Mutating a minibinder against a helix-turn-helix domain protein

A tyrosine stands on one helix of the target, a helix-turn-helix domain protein from Alphaproteobacteria, with acidic residues before it and basic ones after it. The site continues through a loop into a second helix. Facing it is a three-helix minibinder of 65 residues.

Target sequence: MSAPQIIRTPGGEELVVLPRAEYEALVDRADHQAEDADDTAIYDARKAELAAGGVVLPPEVSAAILRGESRLKAIRNWRDETQLHLNFKTGISQGYLSDLESGRRTGTPETIAKLAQALNVPVEWLS

Starting binder: SEEETRRKVEAFERFVAYATSLSKAGKITEEEALLLFYMFAEAVGKNGLEAVPRIMRIANKVAAQ

Backbone model:
Amino acid sequence: MSAPQIIRTPGGEELVVLPRAEYEALVDRADHQAEDADDTAIYDARKAELAAGGVVLPPEVSAAILRGESRLKAIRNWRDETQLHLNFKTGISQGYLSDLESGRRTGTPETIAKLAQALNVPVEWLS
Amino acid sequence: SEEETRRKVEAFERFVAYATSLSKAGKITEEEALLLFYMFAEAVGKNGLEAVPRIMRIANKVAAQ
């Protein structure tokens, strides 16, 4: 790619001459800048967790999330675990488990830790 | 709808194949591919197929490093 041409106006402004395709690419990139920054930040944060010994969800869990399952439900189903059996293991009621899986309630760190232990997964998978 | 879910699954399968090919070519790690699968699933599952270009841009950026 050659350097762009610069045209100076009588008022002292500088104008840049670009191929139309390059101009349209710049505009498209600017249009998506906020989204890409957000997505890059999420990606970078997760990658840093991996470098520090973090966790990576199984592809099967990702597929379930794609189909609309919450992370908790996807992991529970992946472990072949029922809400009833989790209630028995943890003391957390089926109604509360249902609320957590739907997002109607947010679990406390203690609740999340109990679920992670009962499901035999890292707590980070549920955070 | 059931048809929309089928289209999302097909798009996900194509994305998995693409990211796996990047991993086999050494352009991304296996851990990076798994992370991209998660990001795809979350974005497309919640927002629909219009989120696919966003995830493709991130995947291509990662592969170009």

Every structure and binding verdict here comes from computation, and none is measured. Each variant is built on the baseline, the best design so far, and compared with it. Mutations are always in the binder, and target residues are marked as such.

1. Problem: Leu34, in the binder's second helix, rests on target Val56 and Pro59, while Glu42 only grazes target Ile65 and Arg71. Where is Leu34Val + Glu42Val predicted to land relative to the baseline? Solution: On par, so the baseline stays. Val34 keeps both loop contacts, and Val42 just brushes target Ile65. A smaller hydrophobic side chain seems sufficient at 34, and Glu42 has little to lose in this design.

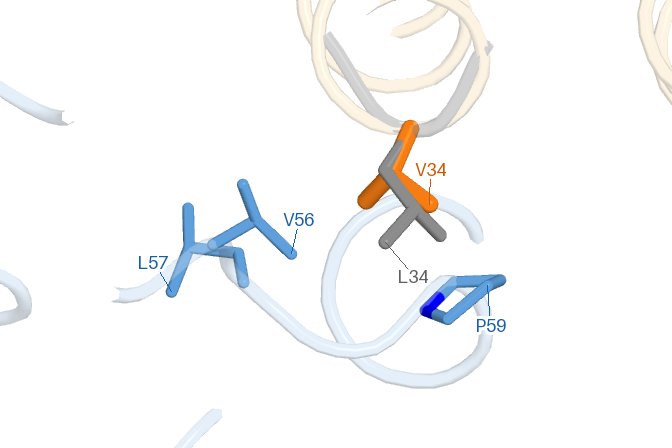
Leu34Val beside target Val56, Leu57 and Pro59, with the old side chain gray, the new one orange and target residues blue. Dashes in these pictures mark polar contacts in a single prediction; some don't hold up in repeat predictions, and the text doesn't count them.

2. Problem: Leu36, also in the second helix, lies against target Tyr43. Does Leu36Ile reduce predicted binding? Solution: Yes, it reduces it, and Leu36 stays. Ile36 still meets the tyrosine. Elsewhere, binder Leu35 gains target Val56 and binder Met39 gains target Ile42, while binder Tyr38 loses target Ile65. Isoleucine branches closer to the backbone and may sit less comfortably here, though the contacts give no clear cause.

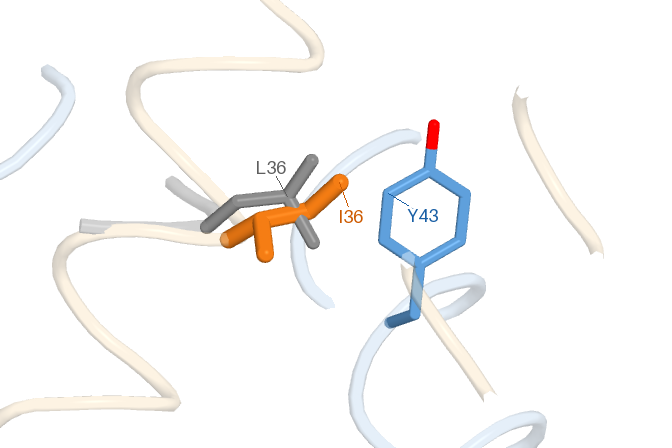
Leu36Ile beside target Tyr43.

3. Problem: Ile58, in the third helix, nestles against target Asp39, Thr40 and Tyr43. Judge the Ile58His variant: does predicted binding drop? Solution: Yes, it drops, and Ile58 stays. His58 reaches the same residues. Binder Tyr38 gains a hydrogen bond to target Arg46 but leaves target Ile65, and binder Glu32 fits less closely against target Lys47. A flat, polar ring probably fills this spot less well than an aliphatic side chain.

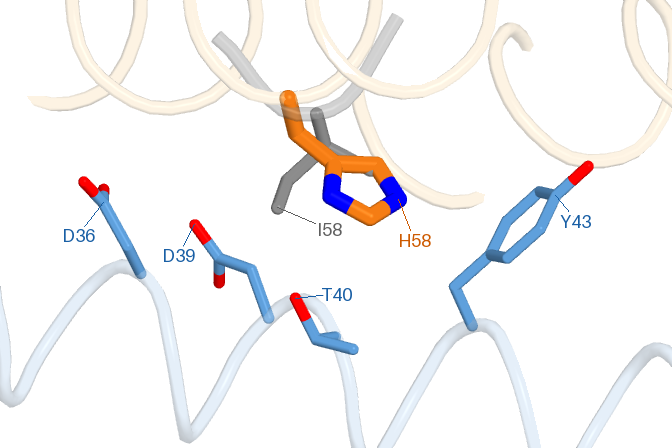
Ile58His with target Asp36, Asp39, Thr40 and Tyr43.

4. Problem: Glu31, early in the second helix, only skims target Leu50 and Val56. Is Glu31Val expected to give the target a stronger partner than the baseline? Solution: No, an equivalent one, and it is not kept. Val31 is just as marginal, although binder Leu35 now reaches target Leu50. Position 31 seems too peripheral for a hydrophobic swap to pay.

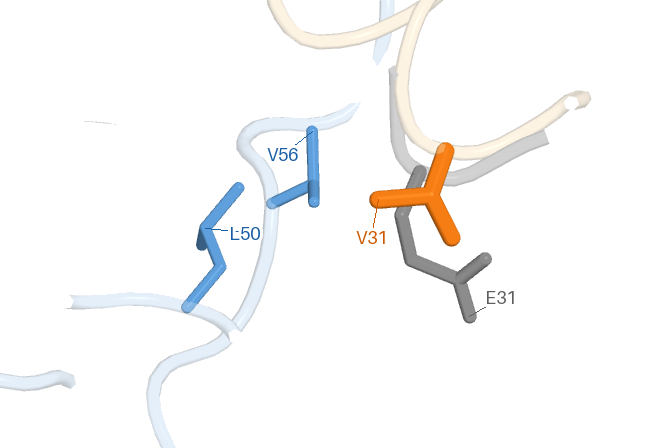
Glu31Val with target Leu50 and Val56.

5. Problem: Thr5, in the first helix, lightly touches target Arg67, and Lys61, in the third, lightly touches target Thr40. State whether Thr5Tyr + Lys61Thr is favourable or unfavourable for predicted binding. Solution: Strongly unfavourable, and the pair is discarded. The variant cannot be placed reliably on the target. A bulky tyrosine might crowd the edge of the site, but such faint starting contacts do not explain the loss, and neither mutation is tested alone.

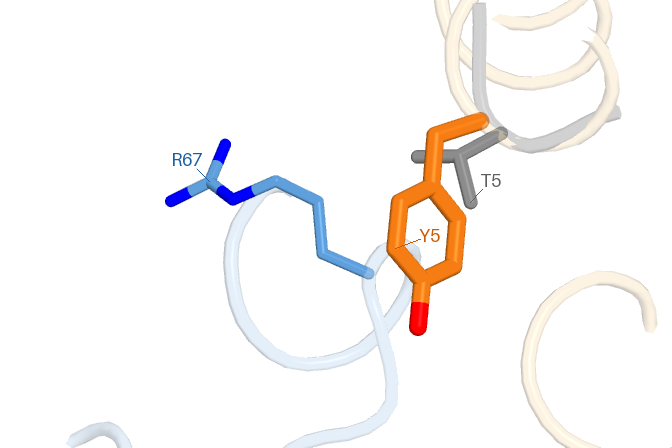
Thr5Tyr near target Arg67.

6. Problem: Thr20, in the first helix, has no lasting contact with the target. Arg54, in the third, leans on target Glu35 and forms a salt bridge with target Asp39. What happens to predicted binding with Thr20Asp + Arg54Gln? Solution: It improves greatly, and this variant becomes the baseline. Gln54 hydrogen-bonds to target Asp39, while Asp20 stays out of contact. In the first helix, Val9 gains target Leu66, Phe12 gains target Pro59, and Glu13 forms a salt bridge with target Arg67. Binder Lys8 loses target Leu66, and binder Glu32 loses target Lys47, salt bridge included. Better seating of the first helix may explain the gain, but neither mutation can be credited alone.

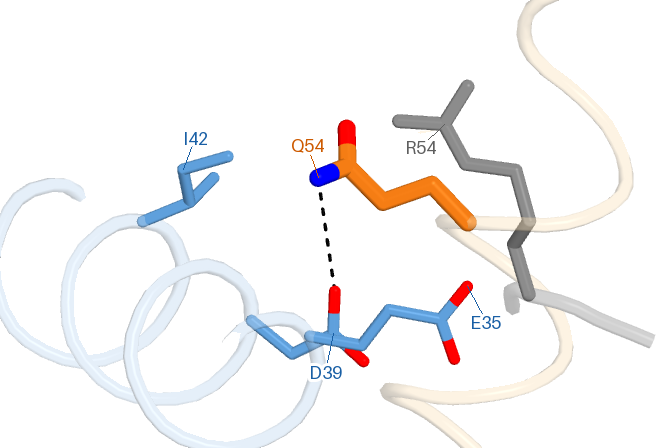
Arg54Gln with target Glu35, Asp39 and Ile42.

7. Problem: Phe12, in the first helix, covers target Pro59, Ser62, Ala63 and Leu66. Met39, in the second, lies along target Tyr43 and Arg46. Where is Phe12Met + Met39Asp predicted to land relative to the baseline? Solution: Far below it, so both original residues stay. No trustworthy bound arrangement emerges. Losing a broad ring from a largely nonpolar patch could be costly, as could putting a charge against the tyrosine, and the two effects cannot be separated.

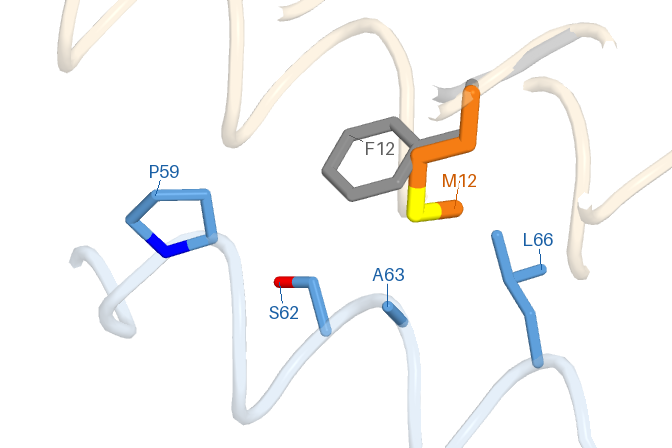
Phe12Met, laid onto the earlier design's pose, with target Pro59, Ser62, Ala63 and Leu66.

8. Problem: Leu35, in the second helix, sits among target Tyr43, Arg46 and Lys47. Does Leu35Arg reduce predicted binding? Solution: Yes, sharply, and Leu35 stays. Arg35 hydrogen-bonds to target Tyr43 and touches it along with target Lys47 and Leu50, but binder Leu36 loses the tyrosine and binder Tyr38 loses target Val56. Leucine probably suits the ring and the hydrocarbon stems of the two basic residues, whereas arginine brings a positive charge to an already positive patch.

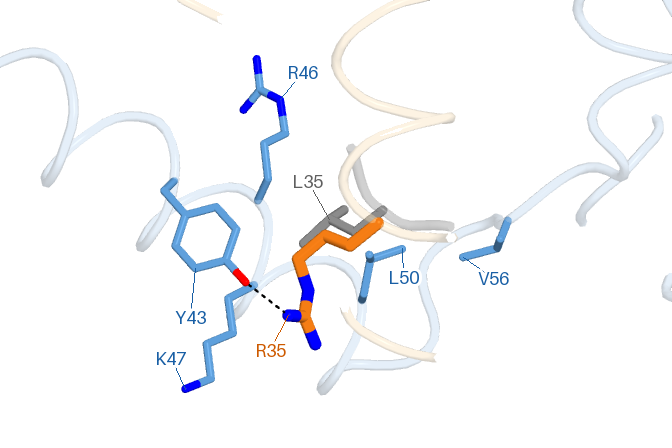
Leu35Arg with target Tyr43, Arg46, Lys47, Leu50 and Val56.

9. Problem: Leu35 still sits among target Tyr43, Arg46 and Lys47, and Arg57, in the third helix, forms salt bridges with target Glu35 and Asp39. Judge Leu35Ala + Arg57Glu: does predicted binding drop? Solution: Yes, steeply, and the baseline stands. The model finds no dependable placement for the binder. Alanine likely leaves a gap, and glutamate would face two like charges, so either or both could be responsible.

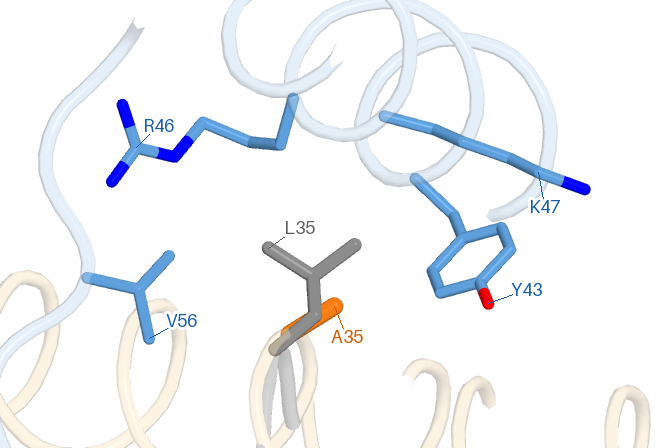
Leu35Ala, laid onto the earlier design's pose, with target Tyr43, Arg46, Lys47 and Val56.

10. Problem: Tyr38, in the second helix, rests against target Val56 and Leu57 and hydrogen-bonds to target Arg71. Is Tyr38Asn expected to give the target a stronger partner? Solution: Yes, a stronger one, and it becomes the baseline. Asn38 keeps target Val56 and hydrogen-bonds to the backbone of target Leu57. Binder Val16, Leu34 and Met39 gain contact with target Pro59, Val56 and Ile42, respectively. A loop can leave backbone groups free for bonding, and the short amide seems to use one while letting its neighbours settle closer.

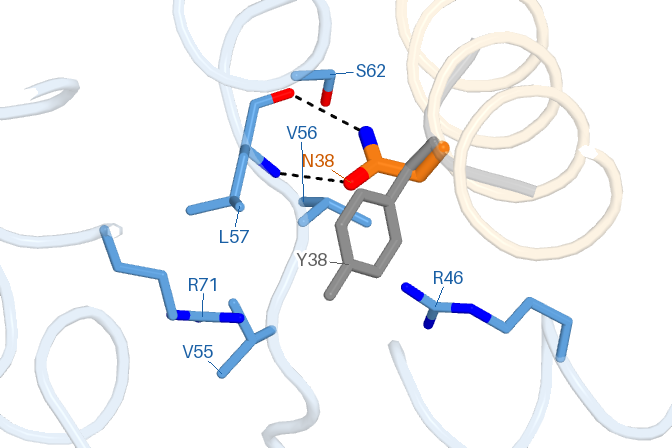
Tyr38Asn with target Arg46, Val55, Val56, Leu57, Ser62 and Arg71.

11. Problem: Phe12 covers target Pro59, Ser62, Ala63 and Leu66, and Leu36 lies against target Tyr43. State whether Phe12Tyr + Leu36Glu is favourable or unfavourable for predicted binding. Solution: Unfavourable, and neither is kept. Tyr12 retains the ring's contacts and adds a hydrogen bond to the backbone of target Pro59, but Glu36 hardly reaches the target's tyrosine. Lost hydrophobic cover at 36 is a plausible cause, though Tyr12 may contribute.

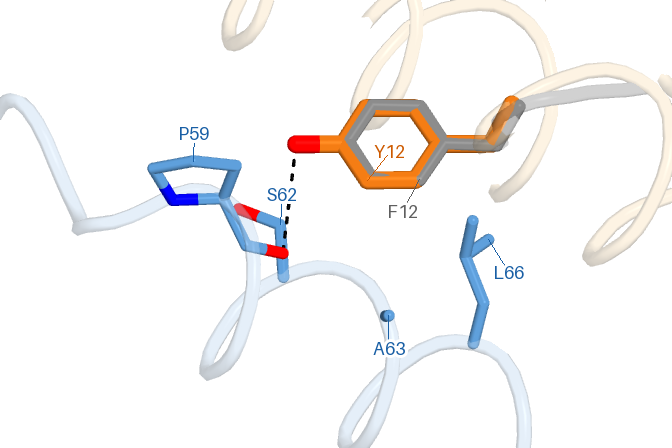
Phe12Tyr with target Pro59, Ser62, Ala63 and Leu66.

12. Problem: Gly45, in the second helix, only brushes target Leu66. In this baseline, Lys61 forms a salt bridge with target Asp36 and a hydrogen bond with target Thr40. What happens to predicted binding with Gly45Tyr + Lys61Asn? Solution: It is roughly unchanged, and the baseline stays. Tyr45 settles on target Ile65 and Leu66, Asn61 makes no lasting contact, and binder Val16 loses target Pro59. Gains and losses may cancel, or neither position may matter much.

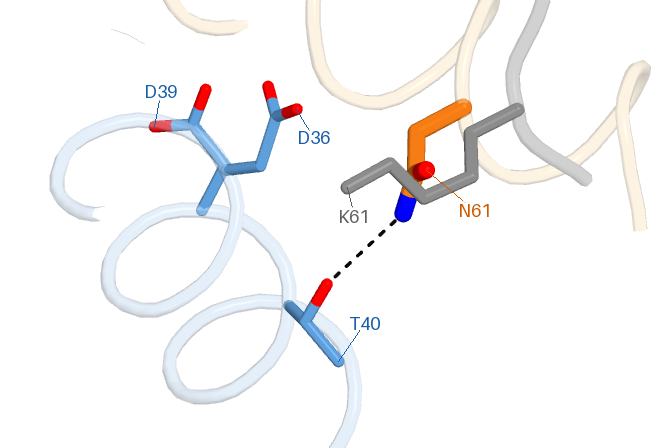
Lys61Asn with target Asp36, Asp39 and Thr40.

13. Problem: Glu42, in the second helix, now forms a salt bridge with target Arg46. Where is Glu42Thr predicted to land relative to the baseline? Solution: Below it, so Glu42 stays. Thr42 holds no regular contact. Binder Asn38 hydrogen-bonds to target Arg46 instead, giving up target Val56 and the Leu57 backbone. Glutamate may occupy the arginine and so leave Asn38 free for the loop. That would fit the tolerance of valine in variant 1, whose baseline has neither this salt bridge nor Asn38.

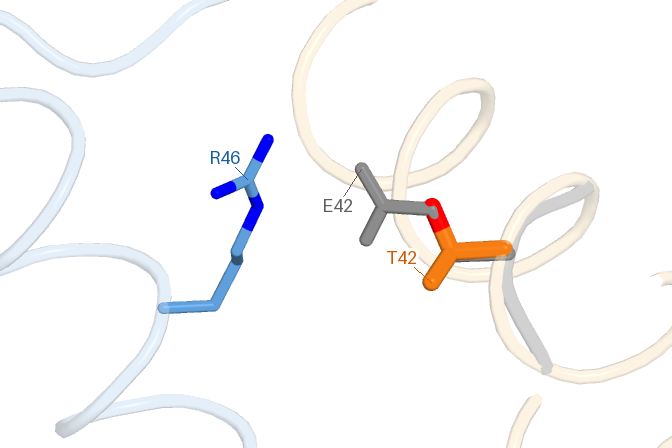
Glu42Thr near target Arg46.

14. Problem: Lys8, in the first helix, now only grazes target Leu66. Does Lys8Leu reduce predicted binding? Solution: No, binding holds, but with no gain the baseline stays. Leu8 is equally glancing, although binder Val44 picks up target Leu66. Position 8 appears too far out for its chemistry to count for much.

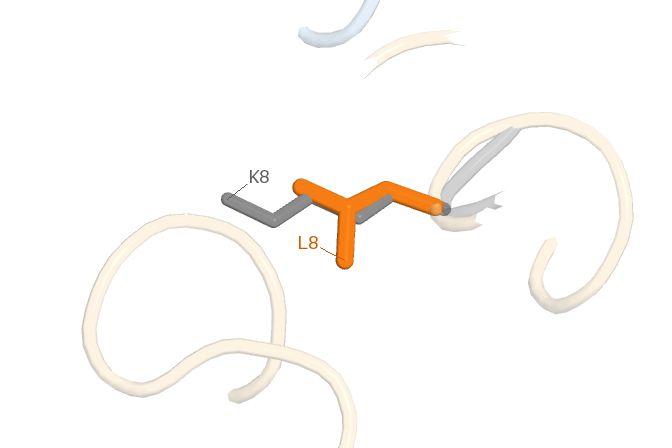
Lys8Leu, with no target residue close enough to be drawn.

15. Problem: Leu35 sits among target Tyr43, Arg46 and Lys47, and Gln54 hydrogen-bonds to target Asp39. Judge Leu35Ile + Gln54Phe: does predicted binding drop? Solution: Yes, it drops, and the pair is discarded. Ile35 trades target Arg46 for Leu50, and Phe54 rests on target Ile42 without the hydrogen bond. Binder Val16 loses target Pro59, and binder Arg57 fits less closely against target Glu35. The altered branching, the missing polar bond or both may be to blame.

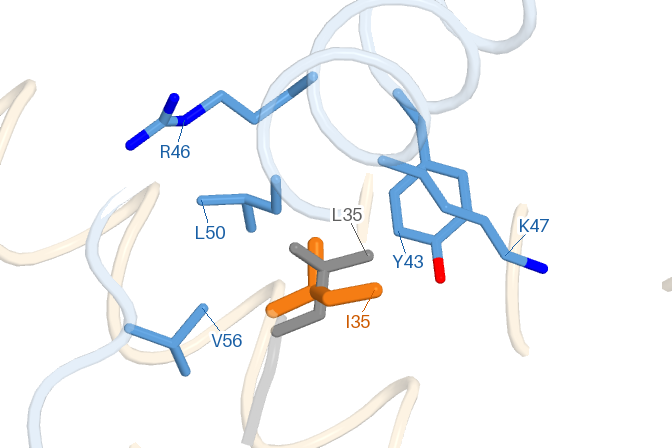
Leu35Ile with target Tyr43, Arg46, Lys47, Leu50 and Val56.

16. Problem: Leu35 again starts among target Tyr43, Arg46 and Lys47. Is Leu35Phe expected to give the target a stronger partner? Solution: No, a weaker one, and Leu35 stays. Phe35 keeps those neighbours and adds target Leu50, but binder Leu36 loses target Tyr43 and binder Met39 loses target Ile42. The larger ring may hold the helix away from the target. Together with the other mutations here, this suggests that leucine's size and shape matter as well as its hydrophobicity.

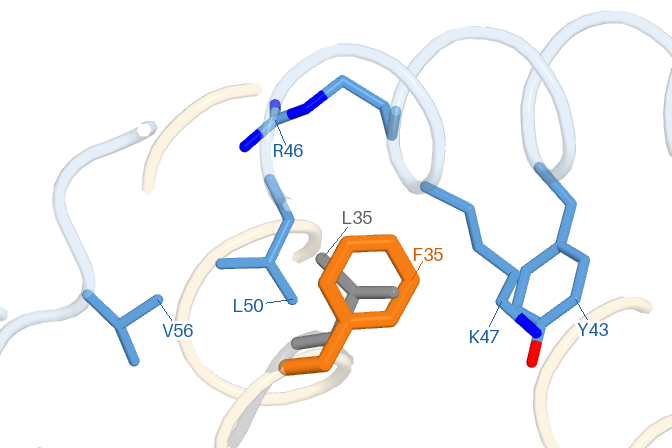
Leu35Phe with target Tyr43, Arg46, Lys47, Leu50 and Val56.

17. Problem: Asn38 touches target Val56 and hydrogen-bonds to the backbone of target Leu57. State whether Asn38Asp is favourable or unfavourable for predicted binding. Solution: Unfavourable, so Asn38 stays. Asp38 keeps target Val56 and forms a salt bridge with target Arg46, but the backbone bond goes, and binder Leu34 loses target Val56. Aspartate matches asparagine in size but cannot donate a hydrogen bond, so the loop bond seems worth more than the new charge pair.

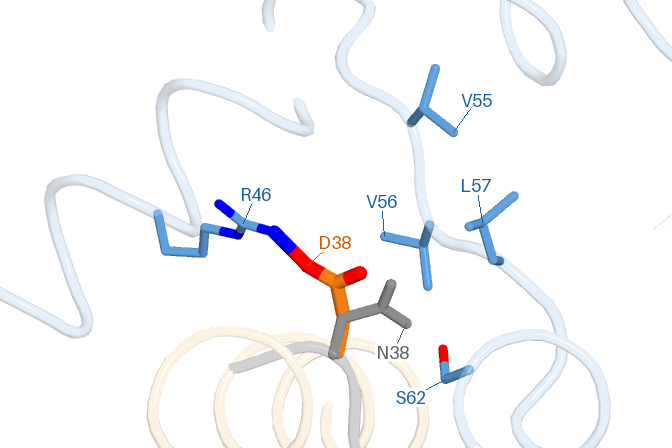
Asn38Asp with target Arg46, Val55, Val56, Leu57 and Ser62.

18. Problem: Glu31 skims target Leu50, and Val62, near the end of the third helix, rests on target Tyr43. What happens to predicted binding with Glu31Leu + Val62Phe? Solution: It gets weaker, and neither is kept. Leu31 only brushes target Val56, while Phe62 reaches target Tyr43 and Lys47. Binder Lys8, Leu34 and Leu35 gain target Leu66, Pro59 and Leu50, respectively, but binder Thr5, Val9 and Phe12 lose target Arg67, Leu66 and Pro59. Since valine is tolerated at 31, the bulky ring at 62 is the likelier cause, perhaps by tilting the binder, though it is not tested alone.

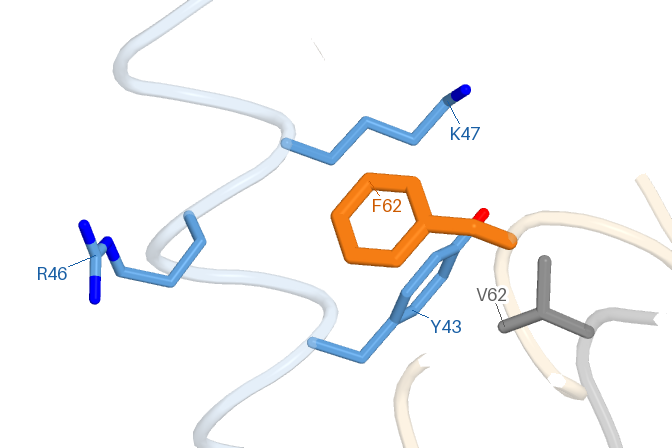
Val62Phe with target Tyr43, Arg46 and Lys47.

19. Problem: Lys61 forms a salt bridge with target Asp36 and a hydrogen bond with target Thr40. Where is Lys61His predicted to land relative to the baseline? Solution: On par, so Lys61 stays. His61 makes neither bond and only grazes target Asp36. These bonds seem dispensable, perhaps because water competes for them at the rim. This agrees with variant 12 and hints that Thr5Tyr drives the loss in variant 5, although threonine at 61 could behave differently.

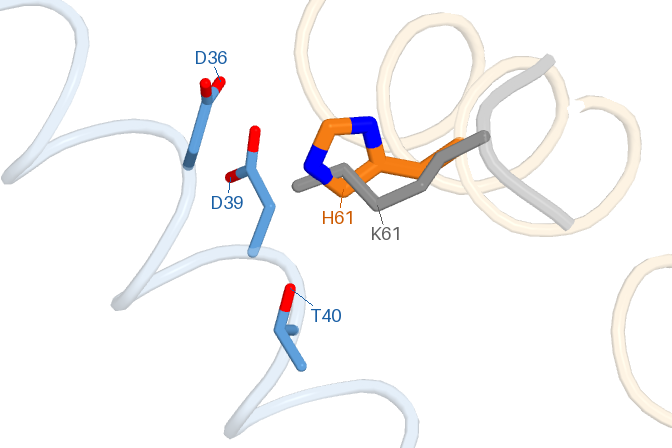
Lys61His with target Asp36, Asp39 and Thr40.

The best design overall is variant 10, carrying Thr20Asp + Tyr38Asn + Arg54Gln. It is predicted to bind far better than the starting design, and its interface is modelled with confidence.

Final binder: SEEETRRKVEAFERFVAYADSLSKAGKITEEEALLLFNMFAEAVGKNGLEAVPQIMRIANKVAAQ

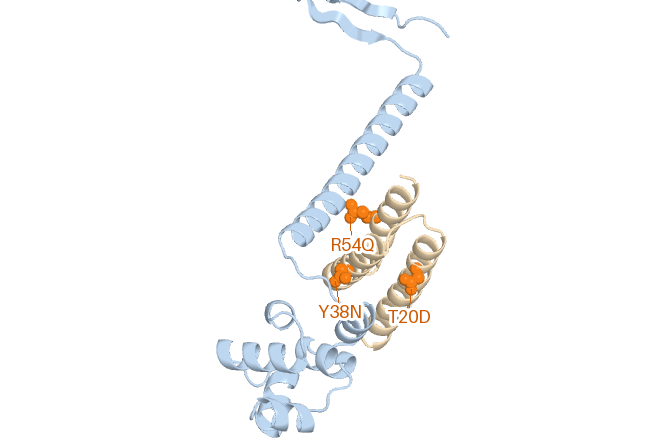
The whole final complex, with the target pale blue, the binder pale orange and the side chains that differ from the start as orange spheres.

What does this target want from a binder? Around target Tyr43, the predictions favour medium-sized hydrophobic side chains: leucine at binder positions 35 and 36, isoleucine at 58 and, on evidence from paired mutations only, methionine at 39 and valine at 62. At the target's loop, they favour asparagine at 38, bonded to the backbone of target Leu57, with binder Glu42 engaging target Arg46.

On one flank, the favoured design lays binder Phe12 across target Pro59 to Leu66, supported by binder Val9 and a salt bridge from binder Glu13 to target Arg67. On the other, binder Gln54 and Arg57 meet the acidic patch of target Glu35 and Asp39. None of these positions is tested alone, and Gln54 arrives together with Asp20. Binder positions 8, 31 and 61 look more forgiving.

The predictions disfavour positive charge or extra bulk at 35, isoleucine at 36, histidine at 58, aspartate at 38 and loss of the salt bridge at 42. Less certainly, they warn against acids at 36, 39 and 57 and large rings at 5, 54 and 62. An added contact tends not to help predicted binding when it costs the neighbouring residues theirs.